# Minibinder mutations against a pyridoxamine 5'-phosphate oxidase family protein

The target was a pyridoxamine 5'-phosphate oxidase family protein from Candidatus Binatus sp.

Target sequence (possibly one domain): MATWNELETDAPDIAAAGRQMLYQFGVGLAFLATLRKDGAPRLHPVCPTIVDGRLYALIGPSPKRGDLKRDGRYALHTFPPVDVDDEFLVMGRAEFIDDKTIEEKVRNDCVSRGMTSTGDDLPFEFRIESVMHAKYPGGHGTWPPKYSIWKSS

Starting binder: MLSDEEIDEIVKKLIDANREYLKKQIKNPSKVNFVLALMQGEAIREYKILKKSKGMDGKVSEEELRKISHKVLNRFKKL

All structures and binding outcomes here were predicted by computation, and none was measured.

## Round 1: V32N/G41I/I44S/K77S

In the starting binder, the first reference, Ile44 rested against target Phe25. Binder Val32 and Gly41 grazed target Thr116 and Phe25, respectively, and Lys77 had no lasting contact.

Predicted binding was greatly reduced, and no reliable complex emerged. Serine may have removed useful hydrophobic cover from Phe25 while isoleucine at 41 crowded it, but the mutations were not tested separately.

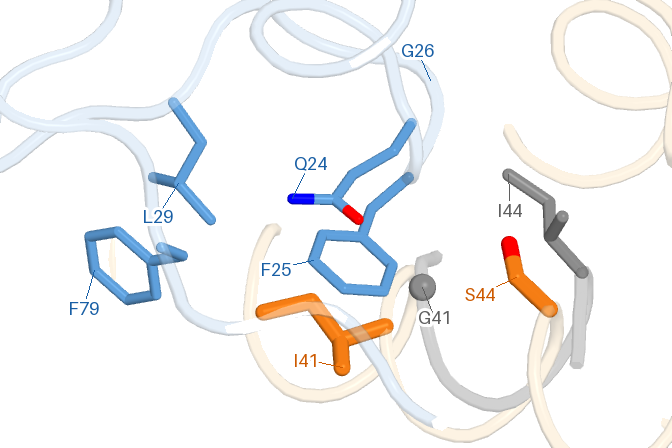
G41I/I44S near target Phe25, Gly26 and Leu29, with old side chains gray, new ones orange and target residues blue. Only one of the repeated predictions is pictured each time, with dashes for its possible hydrogen bonds; some don't hold up in repeat predictions, and the text doesn't count them.

## Round 2: S69G

Binder Ser69, on helix 3, lightly touched two target stretches, Phe25 to Val27 and Arg113 to Gly114.

Predicted affinity rose, and S69G was carried forward. Gly69 brushed only the second stretch. Binder Gln40 gained a hydrogen bond to the backbone of target Val27, while binder Leu36 lost its packing on target Met115. Removing the side chain probably let the helix settle more comfortably between the target loops.

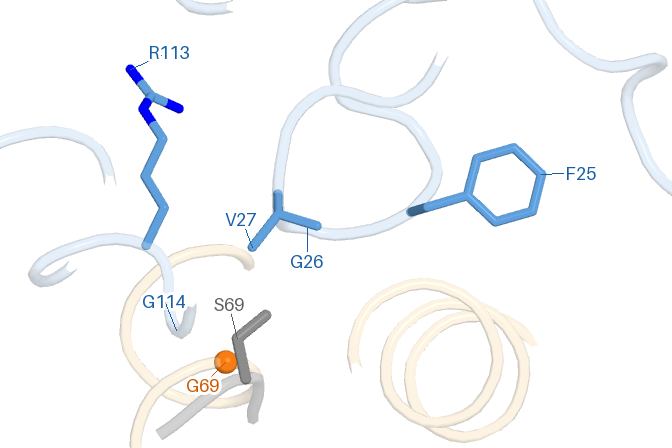
S69G with target Phe25, Gly26, Val27, Arg113 and Gly114.

## Round 3: L38F/E62M/L65E

Binder Glu62 formed a salt bridge with target Arg113, Leu65 skimmed target Tyr23, and Leu38 had no consistent partner.

The variant lost its well-defined binding mode, and predicted affinity fell sharply. Methionine cannot pair with arginine as an acid does, so the missing salt bridge was one plausible cause.

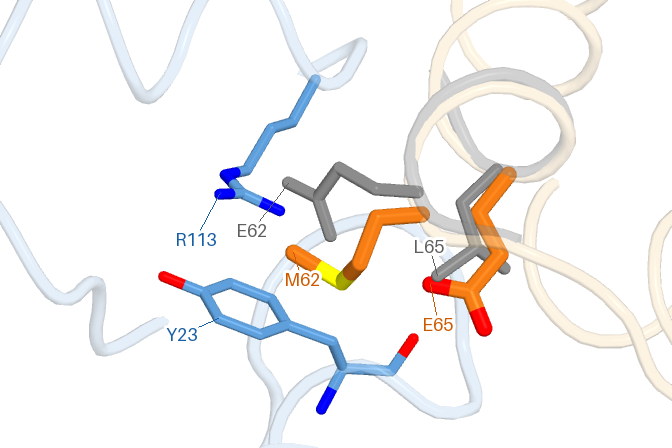
E62M/L65E overlaid on the reference pose, beside target Tyr23 and Arg113.

## Round 4: N33R/F34N/K52S

On binder helix 2, Asn33 lay against target Met115 and Thr116, hydrogen bonding to Thr116, including its backbone. Binder Phe34 nestled among target Leu29, Pro45 and Phe79, while Lys52 made no steady contact.

Predicted binding was much reduced, with no dependable placement on the target. Arginine was probably too long to reproduce the hydrogen bonds at 33, and asparagine too small and polar for the hydrophobic patch at 34.

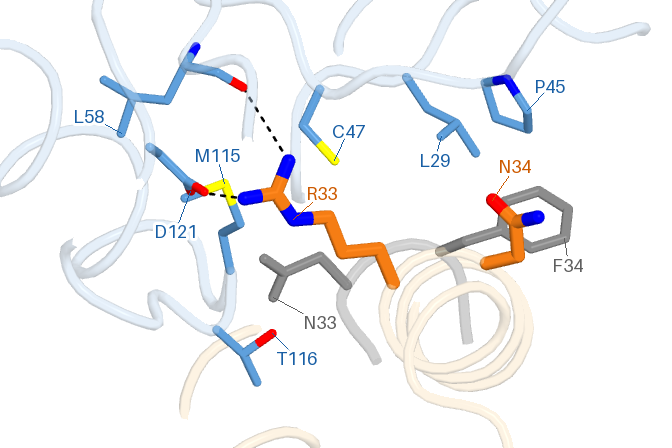
N33R/F34N near target Leu29, Pro45, Met115 and Thr116.

## Round 5: Q40N

Binder Gln40 hydrogen bonded to the backbones of target Val27 and Gly114 and leaned on Gly114.

Shortening it improved predicted binding, and the variant became the reference. Asn40 lost those bonds and only grazed target Phe25 and Val27. However, binder Leu36 regained target Met115, and binder Leu65 now packed against target Gly26. The smaller amide may have allowed neighboring packing worth more than the hydrogen bonds.

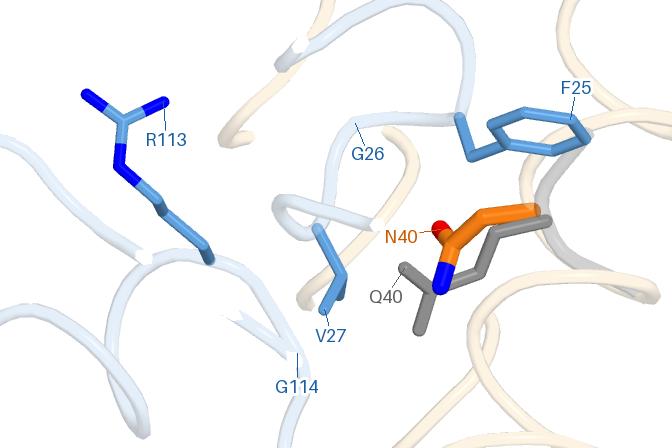
Q40N with target Phe25, Val27, Arg113 and Gly114.

## Round 6: N33Y/F34Y/A37I/R66E

Binder Asn33 still bonded to target Thr116, Phe34 covered its hydrophobic patch, and Ala37 sat against target Val27 and Leu29. Binder Arg66 formed a salt bridge with target Asp109 and a hydrogen bond with Ser112, and lay along the like-charged Arg113.

Predicted affinity dropped steeply, and the complex could not be modelled with confidence. Added bulk at 33 and 37 may have caused crowding, and glutamate at 66 could have repelled Asp109. No single mutation could be blamed.

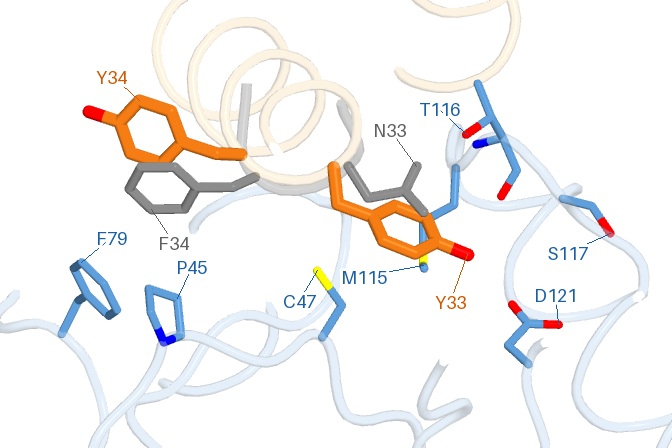
N33Y/F34Y superimposed on the reference pose, near target Pro45, Phe79, Met115 and Thr116.

## Round 7: E62D

Binder Glu62 was paired with target Arg113.

Predicted binding was essentially unchanged, so the reference stayed. Asp62 made the same salt bridge, suggesting that either acid could reach the flexible arginine.

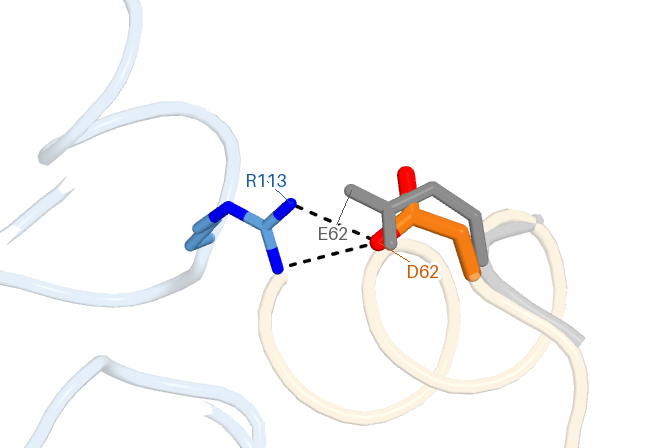
E62D beside target Arg113.

## Round 8: N33A/N40L/L65I

Binder Asn33 engaged target Met115 and Thr116, Asn40 brushed target Phe25 and Val27, and Leu65 rested on target Gly26.

A large fall in predicted affinity followed, leaving no trustworthy structure of the complex. Alanine cannot make the side-chain hydrogen bonds of Asn33, a likely cost, although the other two mutations may also have disturbed the fit.

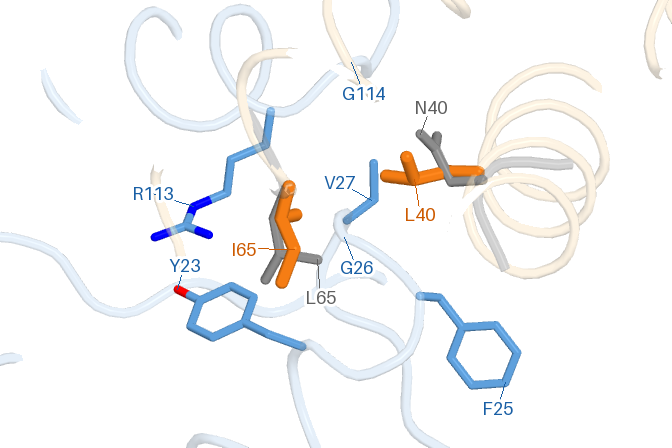
N40L/L65I placed on the reference pose, with target Phe25, Gly26, Val27 and Gly114.

## Round 9: R66Q

Binder Arg66 contacted Asp109, Ser112 and Arg113 on a target helix, its positive charge close to that of Arg113.

With glutamine, predicted binding was reduced. Gln66 retained only a faint contact with Ser112. The lost salt bridge, hydrogen bond and packing apparently outweighed any relief from charge repulsion.

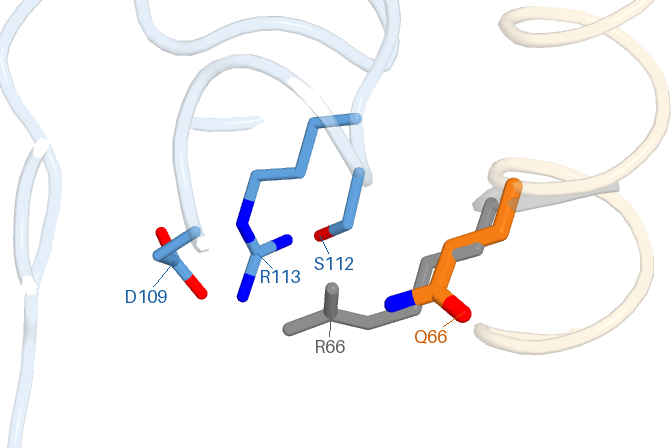
R66Q with target Asp109, Ser112 and Arg113.

## Round 10: I44A/G69L/L73D

Binder Ile44 covered target Phe25, Gly69 just touched target Arg113 and Gly114, and Leu73 lay across target Gly114 and Met115.

Predicted affinity fell heavily, and the binder's position became uncertain. Leucine probably overfilled the space at 69, while alanine offered Phe25 little surface. Aspartate at 73 would also be a poor partner for backbone carbonyls.

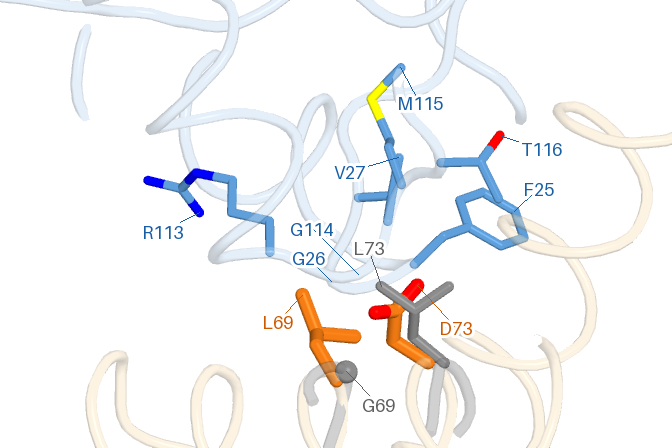
G69L/L73D overlaid on the reference pose, near target Val27, Arg113, Gly114 and Met115.

## Round 11: L73R

Binder Leu73 provided nonpolar packing against target Gly114 and Met115.

Predicted affinity fell, and the mutation was set aside. Arg73 kept the Gly114 contact but exchanged packing on Met115 for a hydrogen bond to its backbone. In this setting, the bond may not have repaid the cost of partly burying a charge.

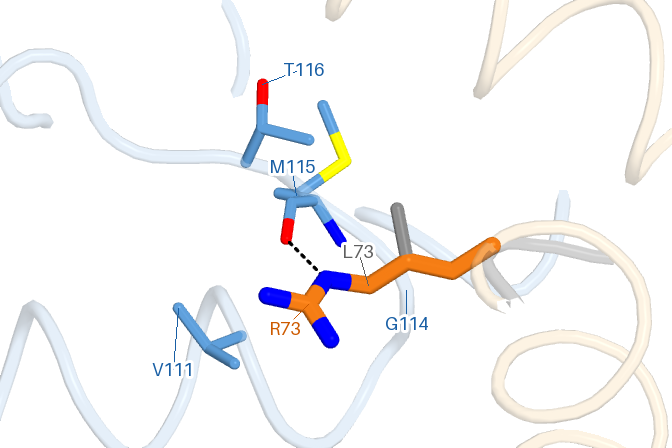
L73R with target Val111, Gly114, Met115 and Thr116.

## Round 12: M39L/E62D/L65H

Binder Met39 had no persistent target contact, Glu62 paired with target Arg113, and Leu65 packed against target Gly26.

Together these improved predicted binding, and all three entered the reference. Leu39 still lacked a steady contact, Asp62 kept the salt bridge, and His65 stayed on Gly26, so the contacts did not explain the gain. E62D had been neutral alone, which pointed to the other mutations or the combination.

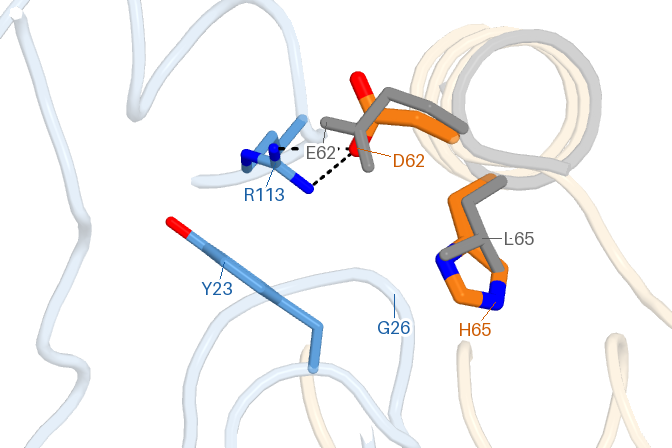
E62D/L65H beside target Tyr23, Gly26 and Arg113.

## Round 13: L36M/L38D/N40R

Binder Leu36 packed against target Met115. Binder Leu38 grazed target Phe25 and Leu29, and Asn40 grazed target Phe25, Arg113 and Gly114.

Predicted binding was strongly reduced, and no convincing complex formed. Arginine at 40 may have been too large, and too close to the positive Arg113, while aspartate at 38 put a charge beside hydrophobic residues.

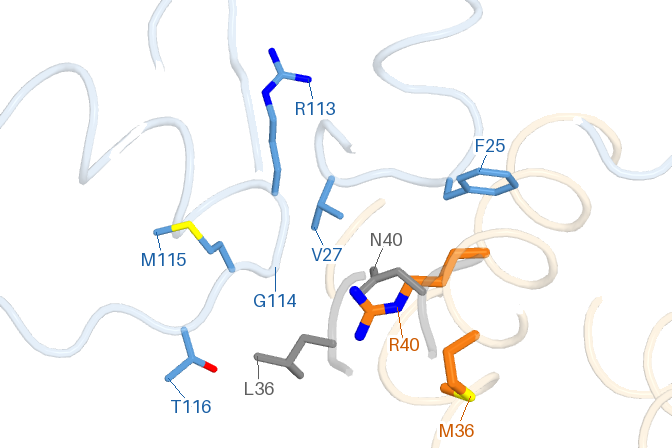
L36M/N40R near target Phe25, Arg113, Gly114 and Met115.

## Round 14: F34Y/H70Q/L73R/K77L

Binder Phe34 sat among target Leu29, Pro45 and Phe79, and Leu73 lay on target Gly114 and Met115. Neither His70 nor Lys77 of the binder held a steady contact in this reference.

Predicted affinity rose, and the whole set was kept. Tyr34 preserved the aromatic packing, Gln70 hydrogen bonded to the backbone of target Ser112, and Leu77 packed on target Thr116. Arg73 bonded to the backbones of target Val111 and Met115 while lying against Gly114 and Thr116. Binder Arg66 also gained packing on Ser112.

L73R alone had lowered predicted affinity. Its new neighbors may have positioned it better, or the other mutations may have outweighed its cost.

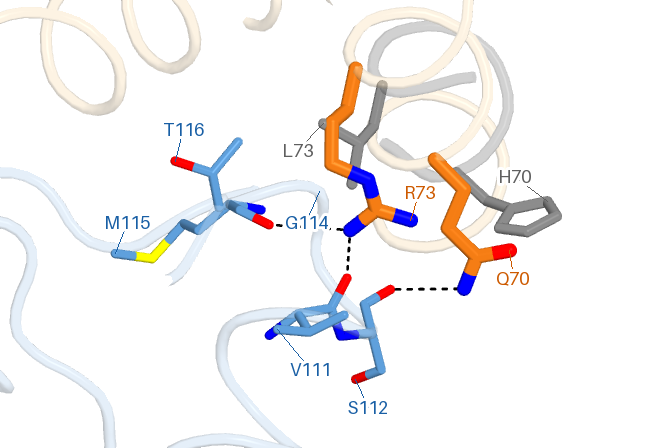
H70Q/L73R with target Val111, Ser112, Gly114, Met115 and Thr116.

## Round 15: L36I/R45Q/R66Q/L77A

Binder Leu36 and Leu77 packed on target Met115 and Thr116, respectively, and Arg45 skimmed target Val82. Binder Arg66 engaged target Asp109, Ser112 and Arg113.

The result was a steep fall in predicted affinity. Ile36 slipped off Met115, Ala77 lost Thr116, Gln66 only brushed Ser112, and binder Arg73 lost its bond to target Val111. Gln45 did pack on Val82, and binder Asn40 and Gln70 gained bonds to the backbones of target Phe25 and Val111, respectively. R66Q probably contributed, as in round 9, with the lost hydrophobic packing adding to the cost.

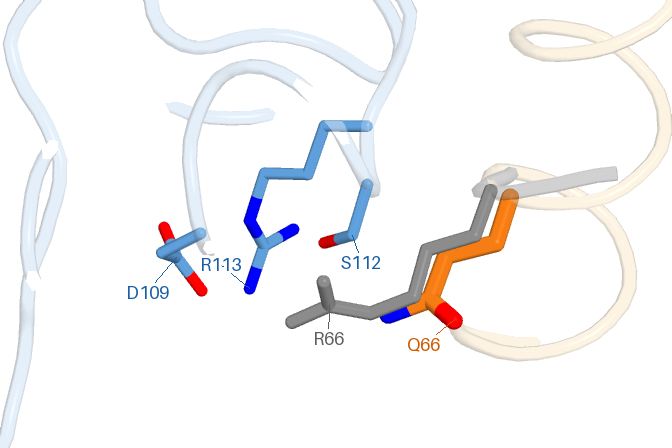
R66Q beside target Asp109, Ser112 and Arg113.

## Round 16: Y34D/L36D/D62E/R73K

Binder Tyr34 covered the patch around target Leu29, Leu36 met target Met115, and Asp62 paired with target Arg113. Binder Arg73 bridged the backbones of target Val111 and Met115.

Predicted binding was severely reduced, with no reliable docked structure. Aspartates at two hydrophobic contacts were the likeliest cause, and lysine lacks arginine's broad hydrogen-bonding group. D62E was a less likely contributor, given round 7.

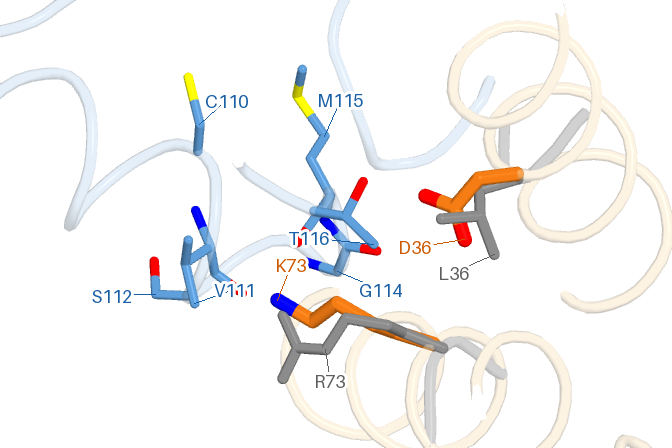
L36D/R73K laid onto the reference pose, near target Val111, Gly114, Met115 and Thr116.

## The final design

The best design came from round 14 and carried F34Y/M39L/Q40N/E62D/L65H/S69G/H70Q/L73R/K77L. Its interface was confidently modelled, and its predicted binding was much improved over the start.

Final binder: MLSDEEIDEIVKKLIDANREYLKKQIKNPSKVNYVLALLNGEAIREYKILKKSKGMDGKVSDEEHRKIGQKVRNRFLKL

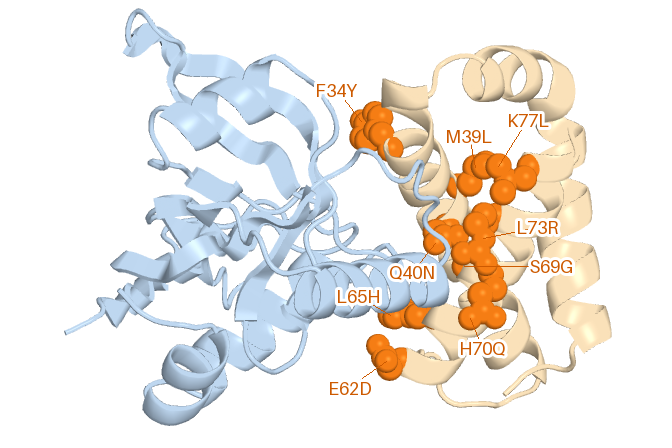
The final complex, with the target pale blue, the binder pale orange and side chains that differ from the start as orange spheres.

## What the target wants from a binder

On binder helix 2, the predictions favored an aromatic residue at 34 against target Leu29, Pro45 and Phe79, and asparagine at 33 to bond with target Thr116. They also favored keeping hydrophobic Leu36, Ala37 and Ile44 against target Met115, Leu29 and Phe25, respectively. Most of this evidence came from combined mutations.

Single mutations supported glycine at binder position 69, asparagine over glutamine at 40, and arginine at 66, facing target Asp109 and Ser112. Either acid at 62 suited target Arg113, and histidine at 65 fitted against target Gly26. Binder Gln70, Arg73 and Leu77 were favored as a set, introduced with Tyr34, supplying backbone hydrogen bonds and packing along target Val111 to Thr116.

The predictions argued against bulk at binder positions 40 and 69, replacing Asn33 or Arg66, putting small polar or acidic residues on the hydrophobic contacts, and introducing Arg73 alone.